# Reshaping a minibinder against a flavin reductase

The surface this binder covers is mostly one helical face of a flavin reductase from Micromonosporaceae. Small and hydrophobic side chains run down its middle, with several arginines around the rim. The binder, 93 residues long, meets it with its second, third and fourth helices and nearby loops.

Target sequence: MIGREERWRRHVPVRPSYRCRACGLDWPCPDGRLALLIGFRGSRVGLMVYLGSHLARALQELPEVPPTLLVGRFLHWVPRRR

Starting binder: RLEEIVSIALDAARNDPDRAFDKLEKLAEDDDDDDEDSIERKILAALAIILNGAAAAGPSSESIREVLREFLDSLSDYDISDRTRERAERLIQ

This is the structural model for those sequences.
């Protein structure tokens, strides 16, 4: 059986700090990153759009953080395809 | 059509930005990635919402364009078609 609940849904950012709800580390936290890669396997576009949705929110809610740092934090950890 | 998709995303973000972001999140979870039009819709909606969100928060227009370009550059030719990339680049301009 596939399982009860996708694990990445537990590791979501708390607004406005963008710390992980489950573990309190900066989101995406290490466990959350792994869960996202597993949960979105086969759909890299879906993963990037999901992260992009939170990036769009964070740009509004963390105006003191340079936008390029948010891009790096939210997106650049995702492995490139081949 | 592209202009309509972008207009809908921008209107939703302006009228209820949390709802627009929630819709984008749900769209990202959709497993309908077999279809070029579906992938294109997701990408263009994401760019439009990021553009709208960044403009509202007050980053410079150059910083916003850099964010959008980084998002687009993170997508490889295995992720999106040439058609989608070209349309996305026009939206960023």
């Amino acid at each position: 059986m596939i399982g009860r609940e996708e694990r990445w849904r537990r590791h979501v950012p708390v607004r406005p700090s963008y710390r992980c709800r489950a573990c309190g580390l900066d989101w995406p936290c290490p466990d959350g990153r792994l869960a996202l890669l597993i949960g979105f396997r086969g759909s890299r576009v879906g993963l990037m759009v999901y992260l992009g949705s939170h990036l769009a929110r964070a740009l509004q809610e963390l105006p003191e953080v340079p936008p390029t740092l948010l891009v790096g934090r939210f997106l650049h950890w995702v492995p490139r395809r081949r | 059509r592209l202009e309509e998709i972008v207009s809908i995303a921008l209107d939703a973000a302006r009228n209820d930005p949390d709802r627009a972001f929630d819709k984008l999140e749900k769209l990202a979870e959709d497993d309908d990635d077999d279809d070029e039009d579906s992938i294109e819709r997701k990408i263009l909606a994401a760019l439009a919402i990021i553009l709208n969100g960044a403009a509202a928060a007050g980053p410079s227009s150059e910083s916003i364009r850099e964010v959008l370009r980084e998002f687009l550059d993170s997508l490889s030719d295995y992720d999106i078609s040439d058609r989608t990339r070209e349309r996305a680049e026009r939206l960023i301009q």

All structures are computer models, and every effect on binding is predicted by evaluating those modelled interfaces, with nothing measured. Each mutant is built on the best design so far, the incumbent, and compared with it.

## The central helix and its charged rim

The first mutant changes binder Asp18 to Asn and Ala46 to Tyr, which is predicted to weaken the association greatly. In the incumbent, Asp18 forms a salt bridge with target Arg15, and Ala46 rests against target Val49. The mutant has no reliable pose. Losing the charge or forcing a ring into an alanine's space could each be responsible.

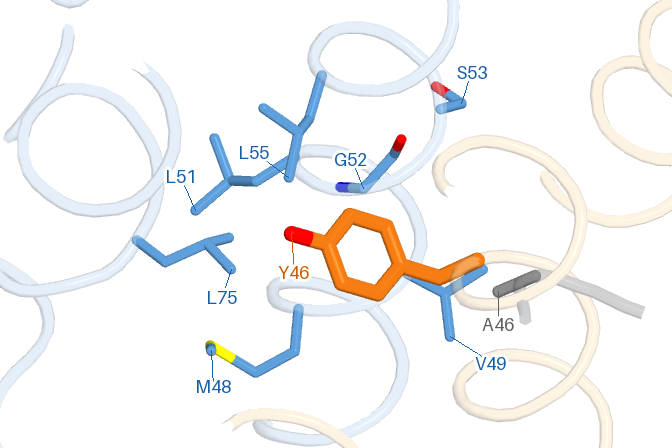
Ala46 to Tyr, overlaid on the incumbent's pose near target Val49, Gly52 and Ser53, with the old side chain gray, the new one orange and target residues blue. These views use one predicted model apiece and draw its polar contacts as dashes; the discussion ignores those that don't recur across predictions.

By the model's reckoning, changing Ser63 to Met and Asp79 to Met gives a much weaker binder. Ser63 only grazes target Pro67, but Asp79 lies against target Arg44 and pairs with its charge, which methionine cannot do. That loss is a plausible cause, though the mutant cannot be placed with confidence.

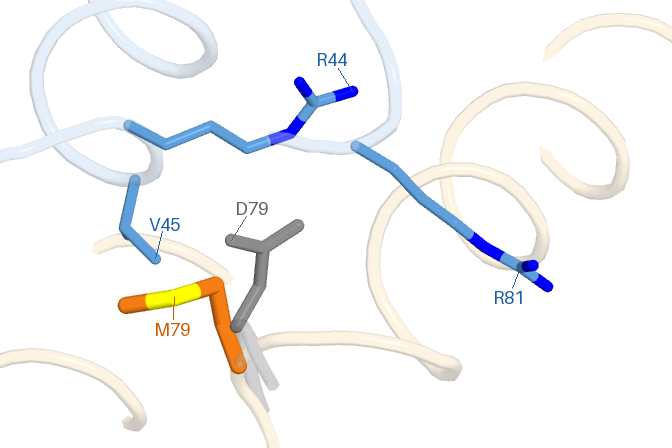
Asp79 to Met, with target Arg44, Val45 and Arg81.

Asp18 to Glu with Leu24 to Phe probably leaves the binder holding on far less tightly. Glu18 keeps the salt bridge to target Arg15. Leu24 fits against target Val49 and Ser53, whereas Phe24 hardly reaches Val49, and binder Phe21 loses target Ala56 and Gln60. The larger ring may be disturbing how helix 2 sits.

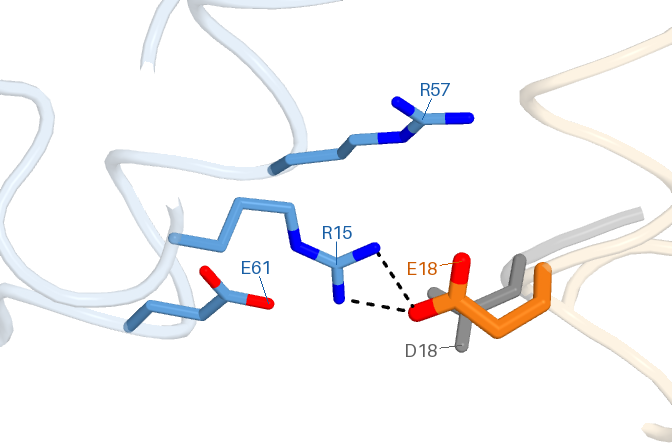
Asp18 to Glu, with target Arg15, Arg57 and Glu61.

For Val67 to Trp with Phe71 to Tyr, the short version is likely much worse binding. Binder Val67 normally touches target Pro67 and Val71, while Phe71 covers target Met48 and Leu75. No dependable pose emerges. Tryptophan adds far more bulk than tyrosine's hydroxyl does, so it is the likelier culprit, but this pair cannot settle that.

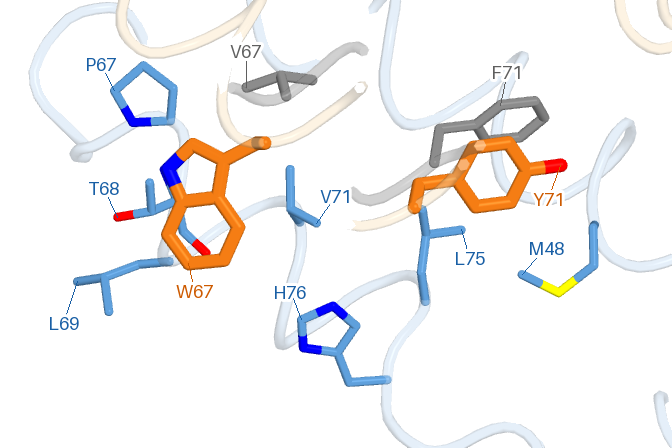
Val67 to Trp and Phe71 to Tyr, overlaid on the incumbent's pose near target Met48, Pro67, Val71 and Leu75.

With Glu29 to Tyr and Tyr78 to Thr, predicted affinity is lower than the incumbent's. Tyr29 keeps target Trp8 and adds Phe40 and Tyr50, but gives up the salt bridge to Arg9. Thr78 loses tyrosine's light touch on target Arg81, and helix 4 loses packing on target Thr68 and Val71. A richer aromatic cluster at one site does not ensure a better interface overall.

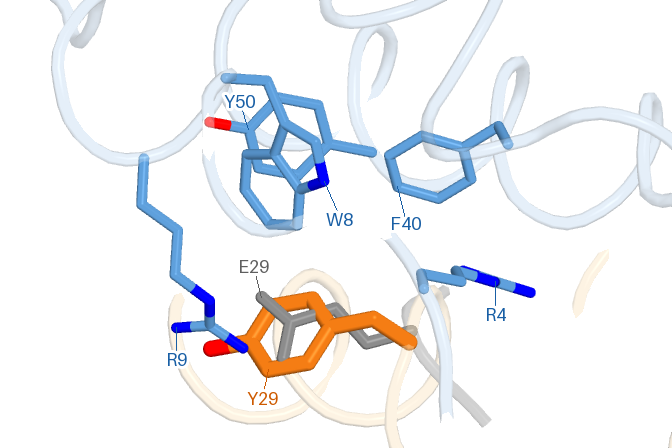
Glu29 to Tyr, with target Trp8, Arg9, Phe40 and Tyr50.

## Along binder helices 3 and 4

Relative to the incumbent, Gly53 to Ala with Glu70 to Ser strengthens the modelled association. The new methyl group turns a glancing contact with target Ala56 and Gln60 into real packing, and alanine also suits a helix better than glycine. Ser70 gives up glutamate's packing on target Val71 and its hydrogen bond to His76, while binder Glu25 gains a salt bridge to target Arg57. Filling the small gap is an appealing explanation, though neither substitution is tested alone. Both are carried forward.

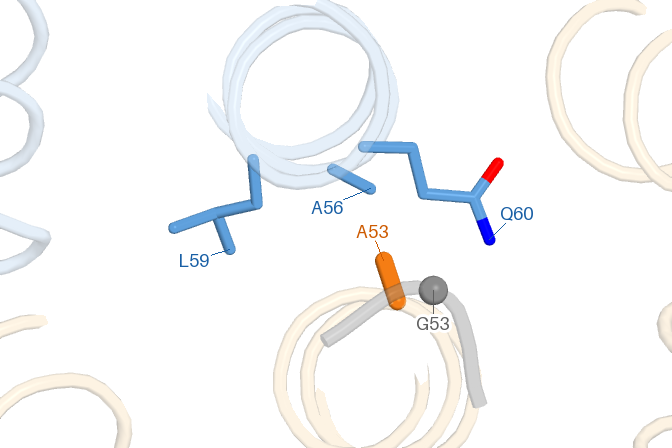
Gly53 to Ala, with target Ala56, Leu59 and Gln60.

The model reckons that Pro59 to Leu with Phe71 to Tyr makes a stronger binder. Binder Leu59 sits on target Pro67, as the proline does. Tyr71 retains the ring's contacts with target Met48 and Leu75 and adds a hydrogen bond to the Met48 backbone, a plausible anchor. Binder Ala57 gains target Gln60, while Val67 loses target Pro67. This mutant becomes the incumbent, and its tolerance of Tyr71 points further to Trp67 in the earlier pairing.

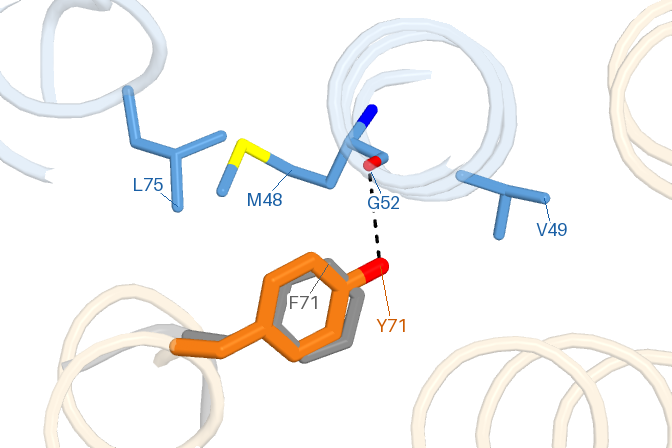
Phe71 to Tyr, with target Met48, Val49, Gly52 and Leu75.

Changing binder Ser7 to Ala and Leu75 to Phe probably leaves binding about as tight. Position 7 makes no lasting target contact either way. Phe75 keeps leucine's contact with target Met48 and also reaches Val45, but binder Val67 loses target Val71. The site seems to accept a larger hydrophobic group without rewarding it, and the incumbent stays.

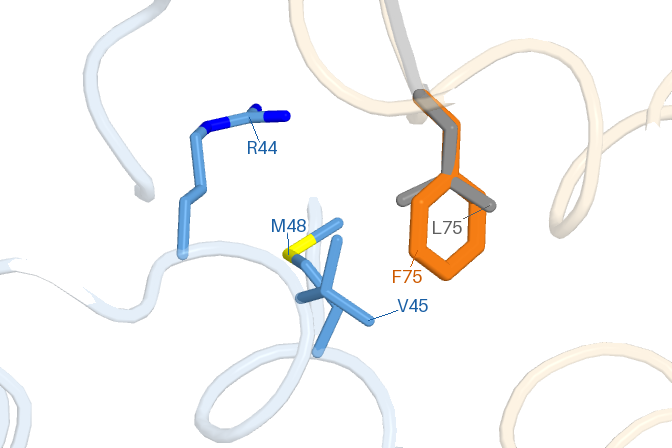
Binder Leu75 to Phe, with target Arg44, Val45 and Met48.

Binder Leu24 to Glu with Leu75 to Ile likely means worse binding. Glu24 loses target Ser53 and puts a charge beside hydrophobic Val49, where shedding water is presumably costly. Ile75 still touches target Met48, but nearby Ser74 and Asp79 lose a backbone hydrogen bond and packing, respectively, with target Arg44. A new salt bridge from binder Asp77 to target Arg80 apparently does not compensate.

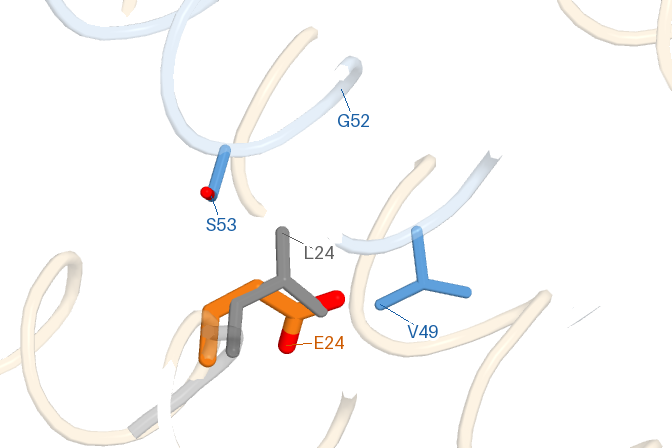
Leu24 to Glu, with target Val49, Gly52 and Ser53.

For Ile50 to Tyr with Glu66 to Asp, computed affinity is far lower. Ile50 lies over target Gly52; Tyr50 adds Ala56 and a hydrogen bond to the target's Val49 backbone. The shorter Asp66 loses glutamate's contact with target Thr68. These contacts do not readily explain so large a drop, though a ring may crowd this close approach between helices.

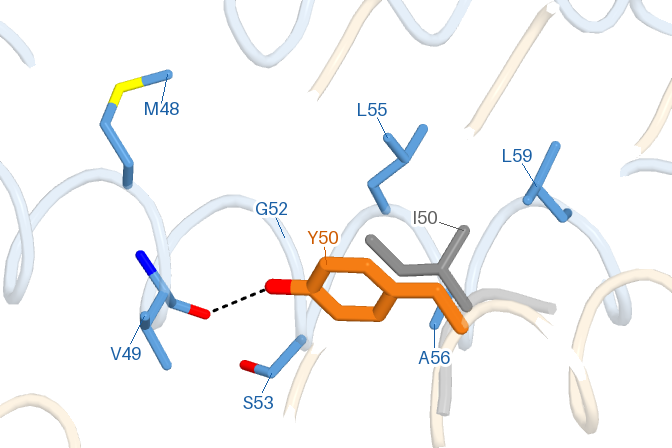
Ile50 to Tyr, with target Val49, Gly52 and Ala56.

## Binder helix 2 and the flanking contacts

Glu25 to Arg with Ala28 to Gly is predicted to strengthen the association. Arg25 still lies against target Tyr50 but cannot keep the salt bridge to Arg57. That target arginine now engages binder Asp18, through a salt bridge and a backbone hydrogen bond. Gly28 only brushes target Gly46, Val49 and Tyr50, where alanine packs firmly. Trimming the methyl group may let helix 2 settle differently, though the two effects cannot be separated. Both substitutions join the incumbent.

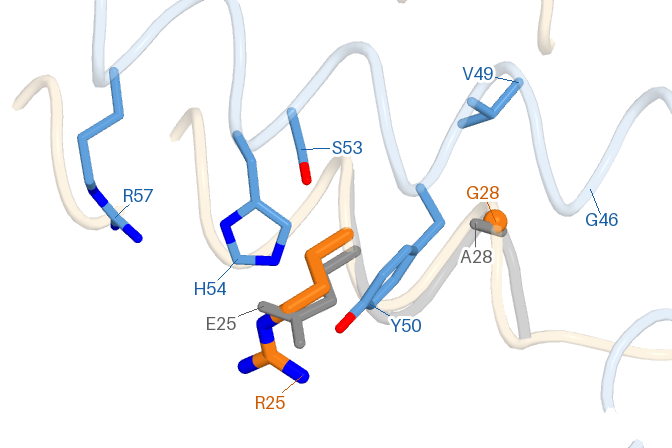
Ala28 to Gly and Glu25 to Arg, with target Gly46, Val49, Tyr50 and Arg57.

By the model's account, Asp34 to Asn with Tyr78 to Arg is a weaker binder. Position 34 has no steady partner before or after. Tyr78 by now lies against target Arg81 and Arg82 and hydrogen bonds to the latter. Arg78 keeps the packing and trades that bond for a backbone one with Arg81, but it brings positive charge to two arginines, which may be the cost.

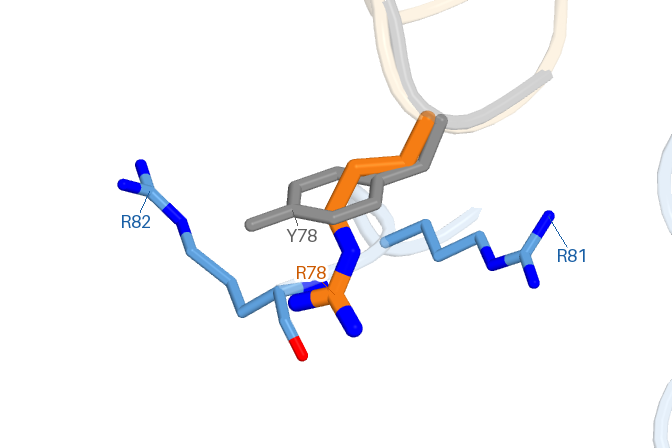
Tyr78 to Arg, with target Arg81 and Arg82.

Ala57 to Ile with Tyr71 to Glu probably leaves the binder attached much less tightly. Ile57 keeps target Gln60 and adds Leu59. Glu71 still touches target Met48 and Leu75 and finds a hydrogen bond to His76, but loses the one to the Met48 backbone. Binder Asp79 also loses its salt bridge to target Arg44. A carboxylate seems a poor replacement for a ring on this greasy patch.

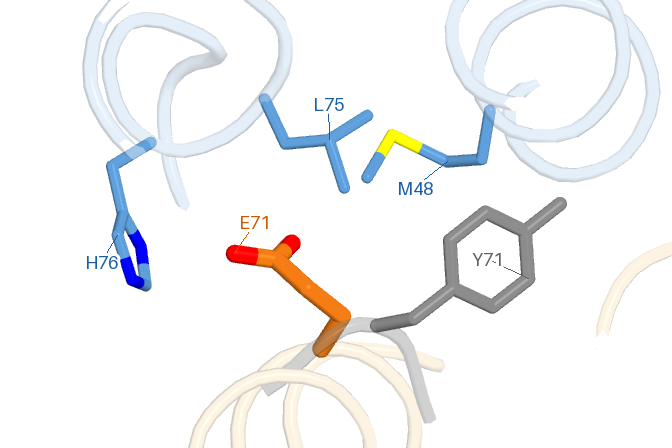
Tyr71 to Glu, with the old binder overlaid on the new pose beside target Met48, Leu75 and His76.

For binder Lys42 to Trp with Ala56 to Leu, the outlook is likely much worse binding. Both original residues make only faint contact. Trp42 spreads over target Val45, Gly46 and Val49, and Leu56 presses on Gln60. Meanwhile binder Phe21 loses Gln60, and Asp18 loses its backbone hydrogen bond to target Arg57. The added bulk may lever helix 2 out of place.

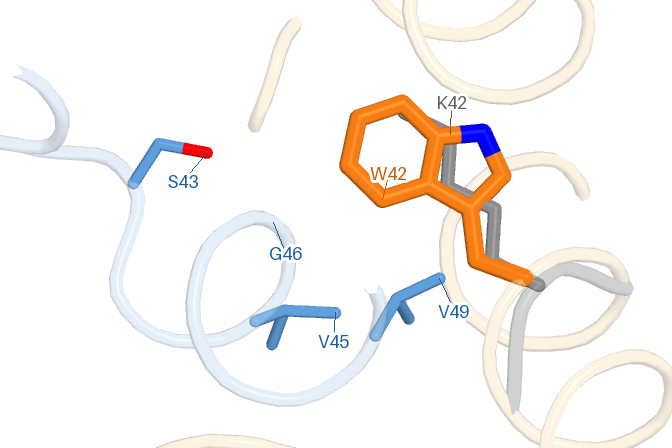
Lys42 to Trp, with target Val45, Gly46 and Val49.

With binder Asn15 to Arg and Glu29 to Met, predicted affinity is similar to the incumbent's. Position 15 stays clear of the target. Met29 lies against target Trp8 and Tyr50 as glutamate does, but without the salt bridge to Arg9, which suggests that this charge pair is dispensable. Neither substitution is kept.

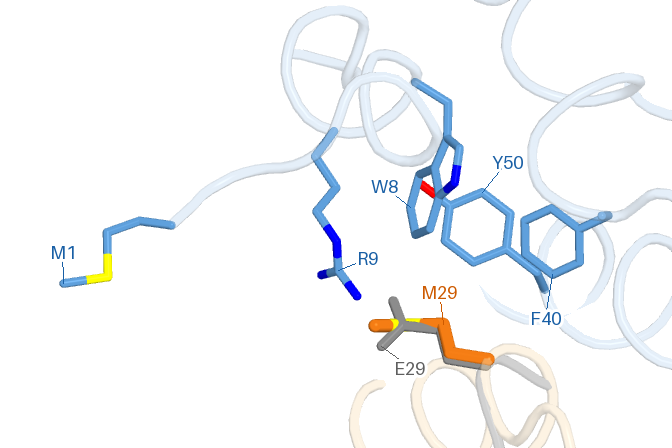
Glu29 to Met, with target Trp8, Arg9 and Tyr50.

Phe21 to Leu with Arg25 to Ala weakens the modelled association. Phe21 spans target Ala56, Arg57 and Gln60, while Leu21 keeps only Arg57 and picks up Ser53. Ala25 still touches target Tyr50, with less side chain to offer. Reduced coverage at either position could account for the decline.

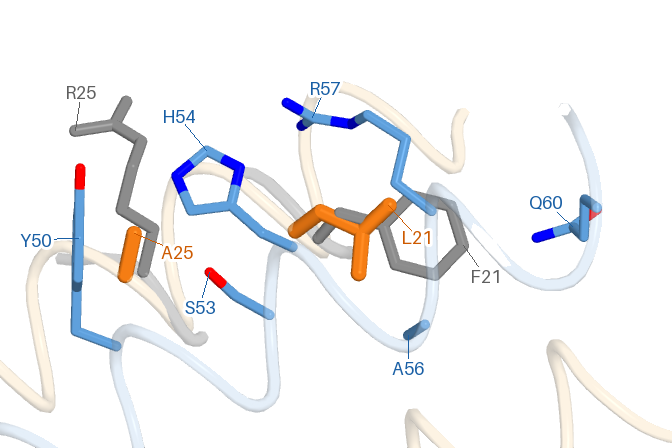
Phe21 to Leu and Arg25 to Ala, with target Tyr50, Ser53, Ala56, Arg57 and Gln60.

The model rates Glu29 to Met with binder Ala56 to Gln about as good a binder as the incumbent. Met29 again keeps target Trp8 and Tyr50 while dropping Arg9. Gln56 turns a faint contact with target Gln60 into a hydrogen bond, which may earn little because water can satisfy both amides. The incumbent is retained.

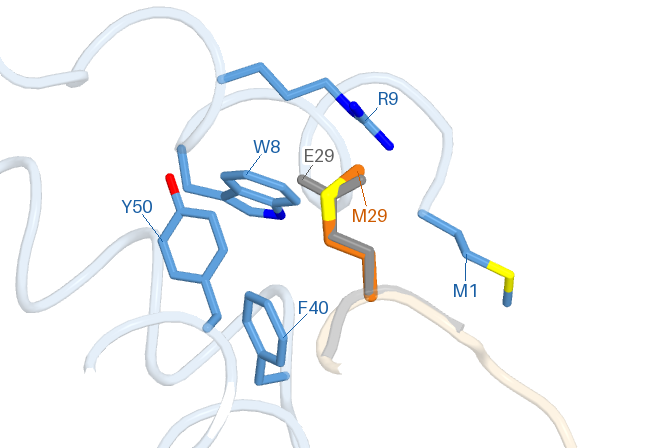
Glu29 to Met, with target Trp8, Arg9, Phe40 and Tyr50.

## The whole interface

The best design carries Glu25 to Arg, Ala28 to Gly, Gly53 to Ala, Pro59 to Leu, Glu70 to Ser and Phe71 to Tyr. It has a confidently modelled interface and is predicted to bind far better than the start.

Final binder: RLEEIVSIALDAARNDPDRAFDKLRKLGEDDDDDDEDSIERKILAALAIILNAAAAAGLSSESIREVLRSYLDSLSDYDISDRTRERAERLIQ

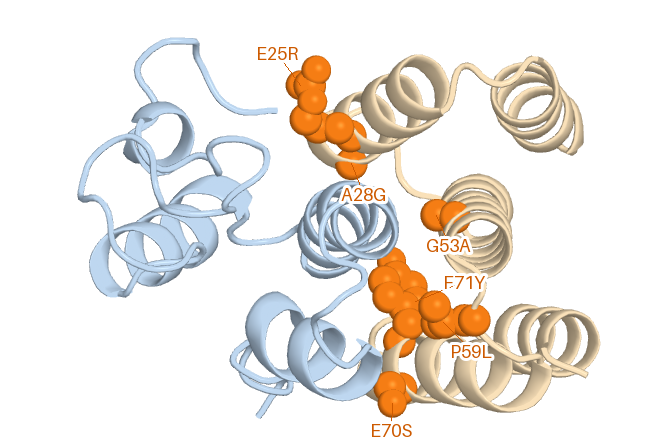
The final complex, target pale blue and binder pale orange, with side chains that differ from the start as orange spheres.

The predictions favor a close, hydrophobic fit along the target's central helix. On the binder, that means Phe21 across target Ala56, Arg57 and Gln60, leucine at 24 and isoleucines at 39, 43 and 50 along the stretch from target Val45 to Ser53, and small residues at 28 and 53. Tyr71 supplies both a ring and a backbone hydrogen bond at target Met48, supported by leucine or phenylalanine at binder position 75.

At the rim, they favor partners for the target's arginines: Asp18 for Arg15 and Arg57, Asp22 for Arg57, Asp79 for Arg44, and Tyr78 for Arg81 and Arg82. Binder position 29 accepts glutamate or methionine.

Because the substitutions come in pairs, the warnings are inferences. The models argue against large rings at binder positions 24, 42, 46, 50 and 67, acids at 24 and 71, and positive charge at 78. Above all, they discourage adding a contact at the expense of those already holding the binder in place.